How does a binder hold on to a surface where oily side chains lie among charged and polar ones? That is the problem posed by this helix-turn-helix domain protein from Eubacteriales, whose largely helical site mixes leucines and a phenylalanine with glutamines, aspartates and an arginine. Covering hydrocarbon generally pays, while burying a polar group without a partner has a cost.

The target reads: MQEHNIFRAYRMKSGFTQCQLADLLDVDQTTISKWENGVAYPHVAVLLQFSRLVRADPRQLFDGIVKMERQKSRRSAM

The starting binder, a nanobody, reads: EVQLQASGGGLVQAGGSLRLSCAASGSNVPLYVTAWYRQSPGKERELVAKSVAGFPTYADSVKGRFTISNDAAKNTVDLQMNSLKPEDTAVYYCNAKYLGGPGVPDSVADVWGQGTQVTVSS

Computed backbone of the complex, before any changes:
Amino acid sequence: MQEHNIFRAYRMKSGFTQCQLADLLDVDQTTISKWENGVAYPHVAVLLQFSRLVRADPRQLFDGIVKMERQKSRRSAM
Amino acid sequence: EVQLQASGGGLVQAGGSLRLSCAASGSNVPLYVTAWYRQSPGKERELVAKSVAGFPTYADSVKGRFTISNDAAKNTVDLQMNSLKPEDTAVYYCNAKYLGGPGVPDSVADVWGQGTQVTVSS
């Protein structure tokens, strides 16, 4: 259930806490939380840094983000 | 417990090149973030180049002239500085971040090397 958010899934798999990941990416911890709740998304440079830290394939990460946006749009239209 | 040693500074004429090296020693842990900062007298320390898991970013003032890279054979983080200008004159510091040790398991450790002086003459 919590694994549906691609950012949370990759962070948890890699073993980083939100605090550690925020420090490594030079963002606030609340920024990580916003990504994991679908409230905000990283811009491209930060997304690429994230993908390298969590050892994600950037293509899979991008596809996961698009899927999250489609699900959000469906819920908003309902 | 990681220690950083910066070297490679010196005096160079404008338009010249220098290569700085930052050697890591002590614990053999992954350095997730490595960076070069610089500080001129009377100014605040500024970021010059940063590598997050190998992905580099640069200050606008050095983009296209400086390159941050890793040398795995020497276990160093290098800064190649080309087309140097007098305004690049500063003390250069290397910085690294790694996951905290037994005493601070939930934090990121932040370590700094000693500065190396770069002086670019007109």

Nothing here is measured: structures are modelled, and each verdict on binding rests on a predicted interface score. Numbering runs sequentially along each chain, not by an antibody scheme. Mutations are always in the binder, and each candidate is compared with the best design so far, the parent sequence.

What happens if Phe55Met and Leu99Phe are made together? Phe55, in CDR2, rests on target Ala45, Leu48 and Gln49, and Leu99, in CDR3, on target Phe16 and Gln20. The candidate ranks worse. Its placement is uncertain, but since both positions stay hydrophobic, shape may matter.

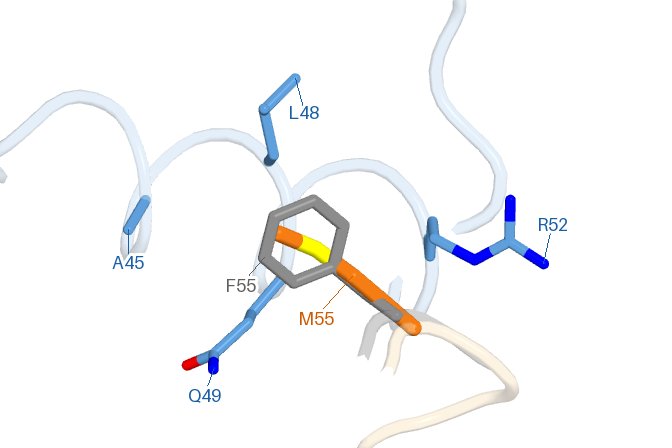
Phe55Met beside target Ala45, Leu48, Gln49 and Arg52, with the old side chain gray, the new one orange and the target blue. Dashes in these pictures mark polar contacts in a single prediction; the description keeps to bonds found in a majority of the models.

What about Lys50Tyr, Val52Glu and Phe55His, all in CDR2? Lys50 forms a salt bridge with target Asp26, Val52 touches target Gln49 and Leu53, and Phe55 lies along the same helix. This ranks far lower. No reliable pose emerges, though a glutamate facing leucine is one plausible cost.

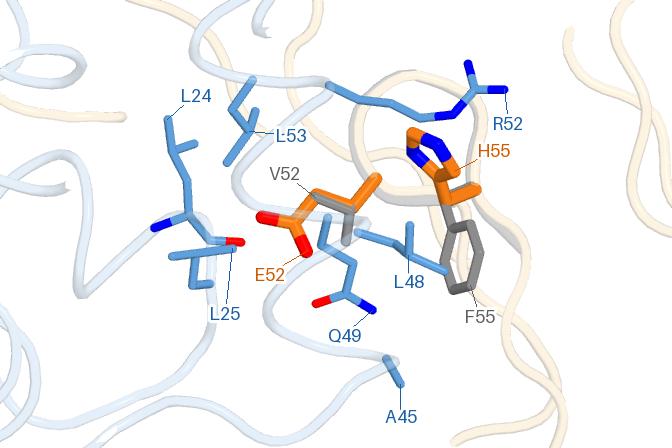
Phe55His and Val52Glu, overlaid on the earlier pose, near target Leu48, Gln49 and Leu53.

Does Asp106Asn matter, when this CDR3 aspartate only grazes target Thr17 and Gln20? It is expected to enhance affinity, and joins the parent sequence. The contacts are unchanged and do not explain the gain; perhaps shedding a negative charge helps near a site containing aspartates.

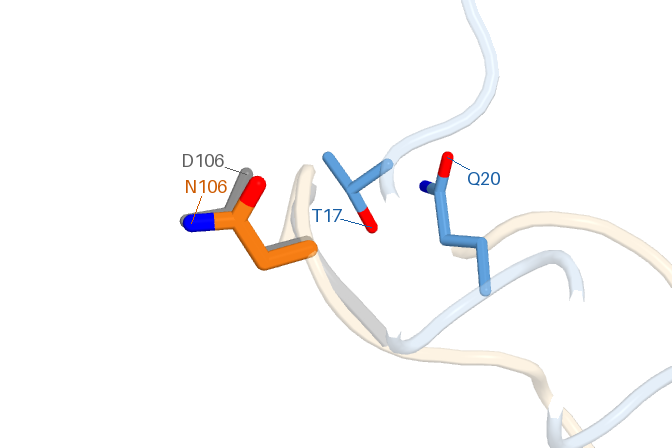
Asp106Asn beside target Thr17 and Gln20.

How does Tyr32Met with Leu99Tyr fare? Tyr32, in CDR1, covers target Phe16, Leu24 and Leu53, while Leu99 meets target Phe16 and Gln20. The pair is far inferior by the score. The complex cannot be modelled with confidence, but losing a ring over that hydrophobic cluster may contribute.

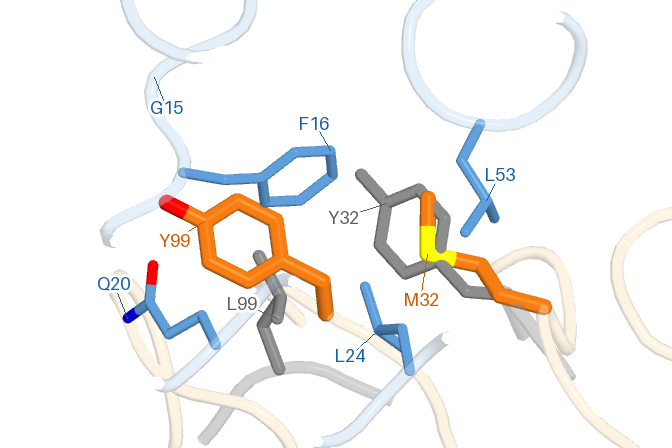
Tyr32Met and Leu99Tyr with target Phe16, Gln20, Leu24 and Leu53.

What would you expect from Val52Thr and Phe55Leu? Val52 sits against target Gln49 and Leu53, and Phe55 now against target Leu48, Gln49 and Arg52. The candidate ranks higher, and both mutations are carried forward. Each new residue keeps the same partners, so any improvement in fit is subtler than the contacts reveal.

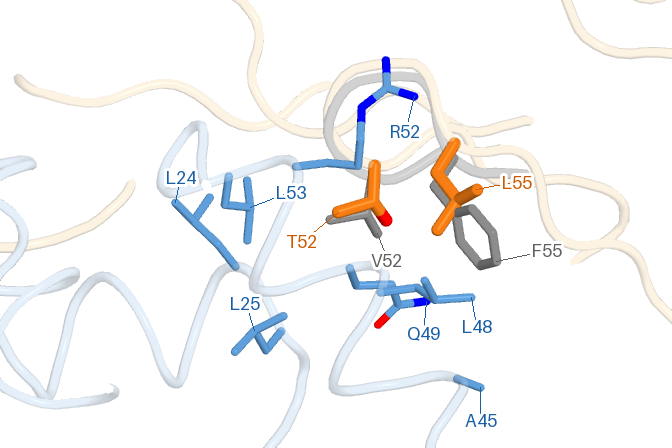
Phe55Leu and Val52Thr facing target Leu48, Gln49, Arg52 and Leu53.

Where do Tyr32Trp, Leu55Lys and Ser107Tyr lead? Tyr32 covers the target's hydrophobic cluster, Leu55 lies on target Leu48, Gln49 and Arg52, and Ser107 brushes target Gln20. They are predicted to be very damaging. Without a trustworthy pose, extra bulk and a charge beside leucine are only suspects.

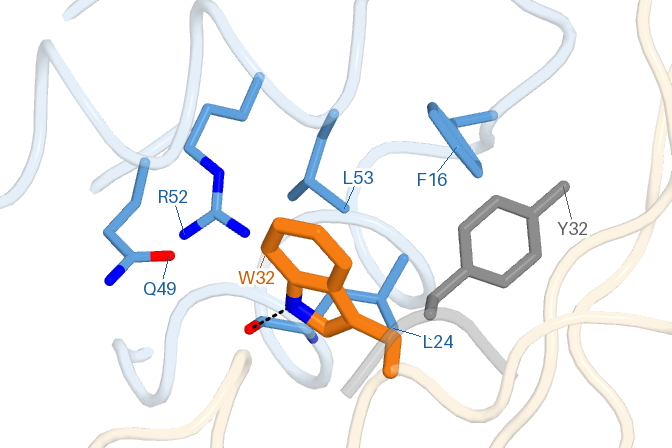
Tyr32Trp near target Phe16, Leu24 and Leu53.

What do Thr52Asp and Gly54Asp do, given that Thr52 contacts target Gln49 and Leu53, and Gly54 just reaches target Arg52? The candidate ranks far worse. Its binding geometry is unresolved; stripping water from a carboxylate at 52 may cost more than any attraction to arginine repays.

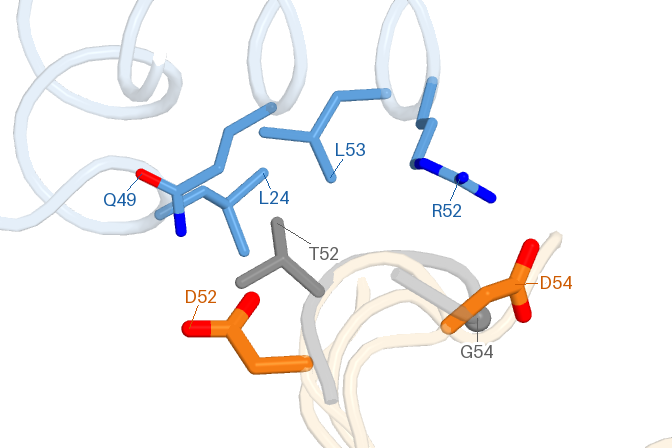
Thr52Asp and Gly54Asp near target Gln49, Arg52 and Leu53.

And Tyr32Asp with Ser107Lys, replacing the ring on target Phe16, Leu24 and Leu53 and the light touch on target Gln20? Affinity is expected to fall sharply. Asp32 keeps only target Leu24, and Lys107 finds no stable partner. Uncovering the hydrophobic cluster is the likely penalty, though the mutations are not separated.

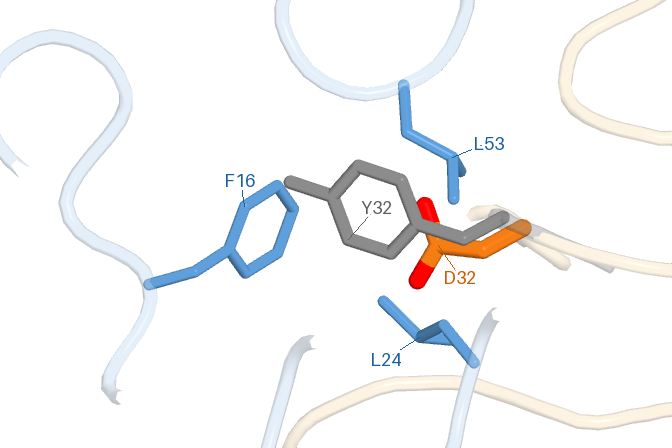
Tyr32Asp with target Phe16, Leu24 and Leu53.

How do Thr52Asp, Asn106Ser and Val108Pro combine? Thr52 meets target Gln49 and Leu53, Asn106 now makes a backbone hydrogen bond to target Gln20, and Val108 leans on target Gln20, Asp23 and Leu24. The result ranks much lower, with no dependable pose. Buried charge could be responsible, as could proline constraining CDR3.

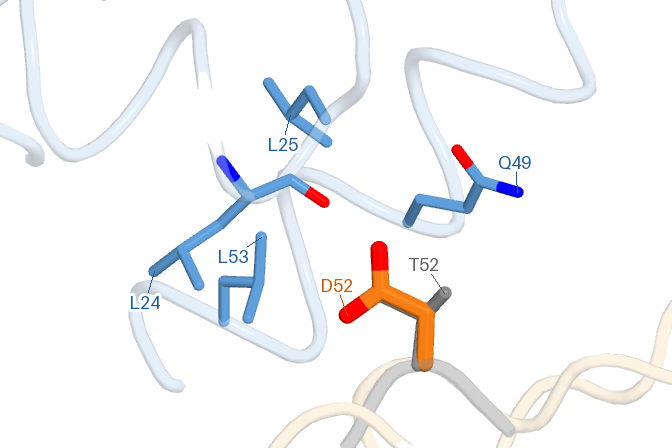
Thr52Asp, superimposed on the earlier pose, near target Leu24, Gln49 and Leu53.

What follows from Ala53Asp, Leu99Phe and Ser107Lys? Ala53 nestles against target Arg52 and Leu53, with a backbone hydrogen bond to the arginine; Leu99 touches target Phe16 and Gln20, and Ser107 skims that glutamine. The candidate is far inferior by the score.

Asp53 keeps the hydrogen bond and gains a salt bridge to target Arg55, but leaves target Leu53. Phe99 adds target Leu24, and Lys107 holds nothing steadily. Binder Lys97 trades its salt bridge with target Asp23 for one with Asp26, which binder Lys50 also engages. The new pairings apparently fail to repay what is lost.

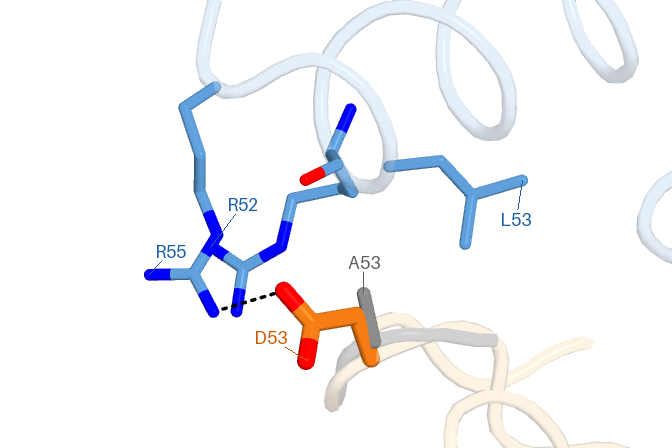
Ala53Asp beside target Arg52, Leu53 and Arg55.

What if those same positions, facing target Arg52, Leu53, Phe16 and Gln20, receive Ala53Tyr, Leu99Phe and Ser107Ala? This ranks far worse than the parent sequence. The model cannot place it securely, but tyrosine may be too large for the alanine's space.

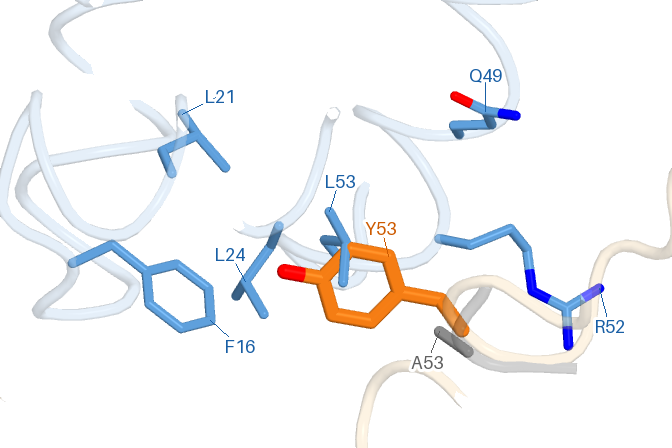
Ala53Tyr, laid onto the earlier pose, near target Phe16, Arg52 and Leu53.

What do the amides of Val33Asn and Leu55Gln bring, where Val33 touches target Leu24 and Leu55 touches target Leu48, Gln49 and Arg52? They are expected to reduce affinity greatly. Asn33 hydrogen-bonds to the backbone of target Asp23 and Leu24, but binder Lys97 loses its bond to the Asp23 backbone. Gln55 reaches only target Ala45, and binder Thr52 leaves target Leu53. New hydrogen bonds seem a poor exchange for that packing.

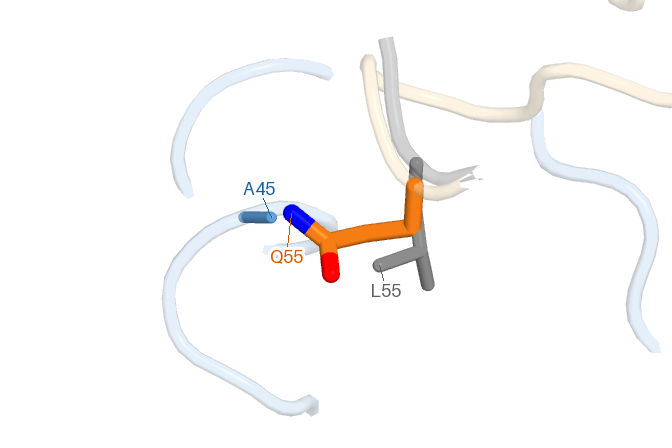
Leu55Gln near target Ala45, with the old binder overlaid on the new pose.

How about Lys97Asp and Asn106Thr? In CDR3, Lys97 holds target Asp23 by a salt bridge and a hydrogen bond to its backbone, while Asn106 bonds to target Gln20. The pair is predicted to be severely damaging. The pose is uncertain, but repulsion between aspartates is a natural explanation.

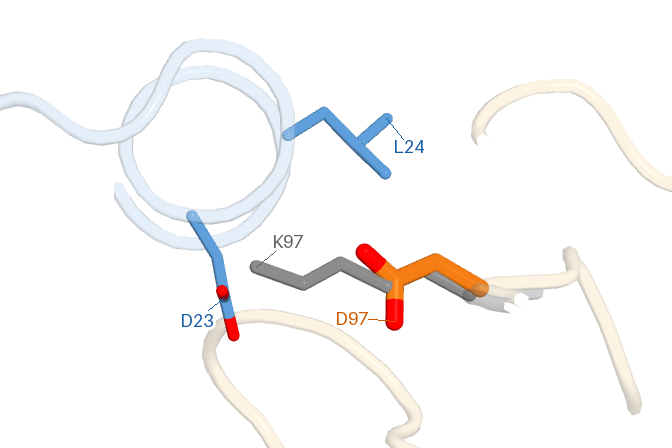
Lys97Asp, placed on the earlier pose, beside target Asp23 and Leu24.

What does Thr52Val alone do, restoring the original residue against target Gln49 and Leu53? It ranks about the same, so the parent sequence keeps threonine. Valine has a similar shape and makes the same contacts, which suggests that Phe55Leu supplies the earlier gain.

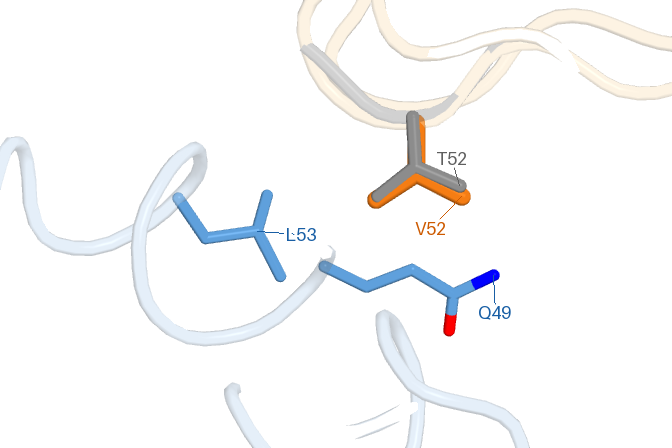
Thr52Val against target Gln49 and Leu53.

What comes of Leu55Asp and Thr57Ser, with Leu55 lying on target Leu48, Gln49 and Arg52, and Thr57 scarcely reaching that glutamine? The candidate ranks lower. Neither new residue holds a steady contact, and binder Thr52 and Lys97 loosen their grip on target Leu53 and Asp23, respectively. Aspartate probably cannot replace leucine's nonpolar surface.

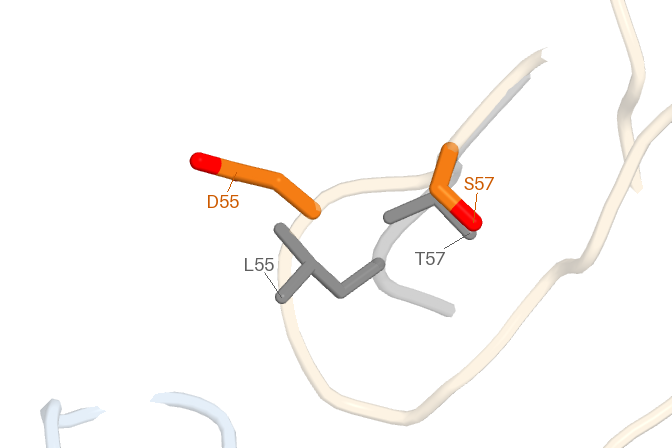
Leu55Asp and Thr57Ser, with the old binder superimposed on the new pose.

Where would you rank Val33Thr with Asn106Ser, given that Val33 contacts target Leu24 and Asn106 bonds to target Gln20? It ranks far lower. Ser106 preserves the backbone hydrogen bond, and binder Lys50 gains a bond to the backbone of target Leu24, but Thr33 hardly reaches that leucine. Weaker packing may contribute, though the contacts hardly explain so large a drop.

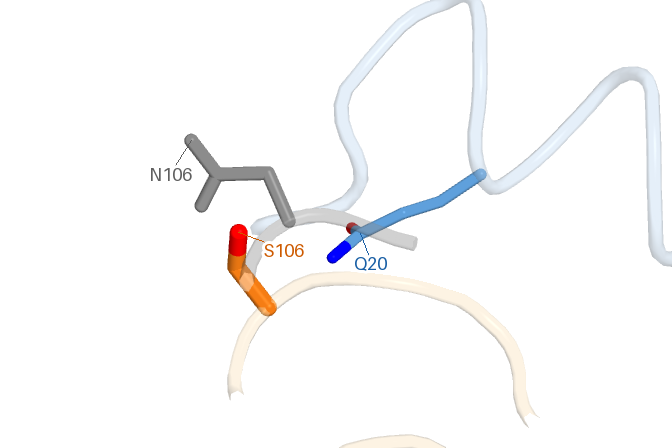
Asn106Ser beside target Gln20.

What does Gly54Trp do at a position that only brushes target Arg52? It ranks worse. Trp54 reaches target His43 and Ala45, and the pose shifts: binder contacts grow around target Asp26, while Tyr32 loses target Phe16 and Thr52 loses target Gln49 and Leu53. The large ring seems to find partners by displacing the binder.

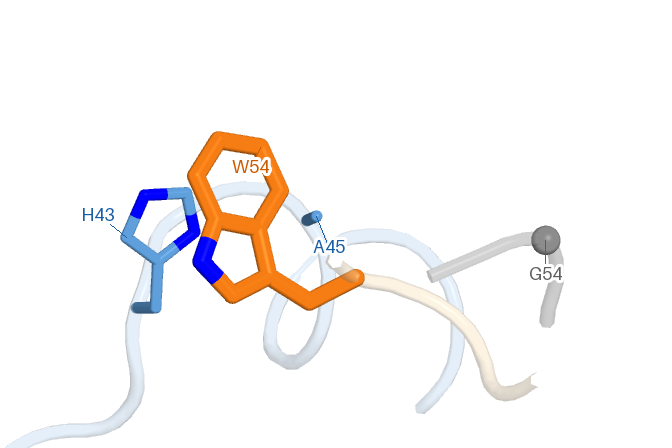
Gly54Trp near target His43 and Ala45, with the old binder laid onto the new pose.

What about Thr52Val, Ser107Gly and Asp110Glu? Thr52 touches target Gln49 and Leu53, Ser107 grazes target Gln20, and Asp110 has no lasting target contact. The candidate is superior by the score and becomes the parent sequence. Val52 keeps the same partners, Glu110 stays unengaged, and Gly107 makes a backbone hydrogen bond to target Gln20. Glycine's flexibility may permit that bond, though its effect is not isolated.

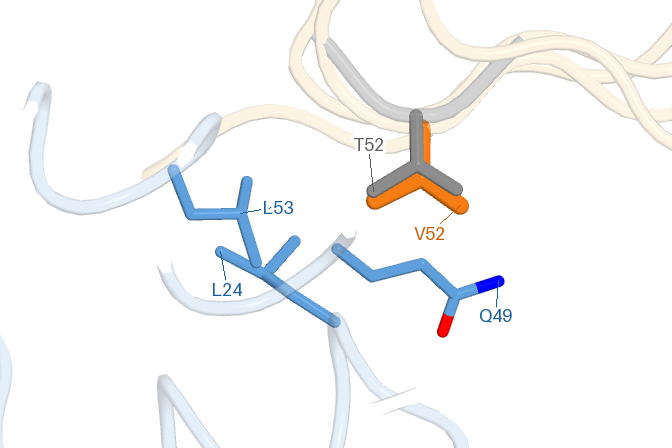
Thr52Val near target Leu24, Gln49 and Leu53.

This last candidate is the best overall, differing from the start by Phe55Leu, Asp106Asn, Ser107Gly and Asp110Glu. It ranks far better than the starting nanobody, and its interface is predicted with moderate confidence.

Its sequence is: EVQLQASGGGLVQAGGSLRLSCAASGSNVPLYVTAWYRQSPGKERELVAKSVAGLPTYADSVKGRFTISNDAAKNTVDLQMNSLKPEDTAVYYCNAKYLGGPGVPNGVAEVWGQGTQVTVSS

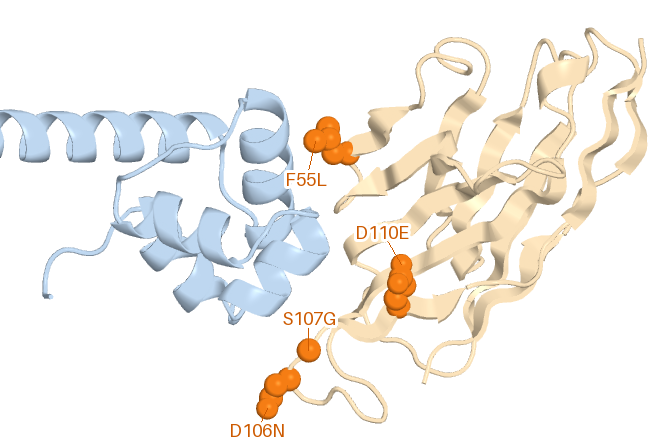
The final complex, with the target pale blue, the binder pale orange and side chains that differ from the start as orange spheres.

So what does this target want? The predictions favor close nonpolar cover: an aromatic Tyr32 over target Phe16, Leu24 and Leu53, supported by aliphatic Val33, Leu99 and Val108. Along the target helix from Leu48 to Leu53, they favor a binder with valine or threonine at 52, small residues at 53 and 54, and leucine at 55. For the polar groups, they favor a positive Lys97 facing target Asp23, and neutral Asn106 with flexible Gly107 making backbone hydrogen bonds to target Gln20.

They disfavor candidates that put charges or amides on the packing positions, add large rings at 53 or 54, or reverse the charge at 97, although most of these lessons come from combined mutations. In these models, a new salt bridge or hydrogen bond does not make up for lost hydrophobic packing.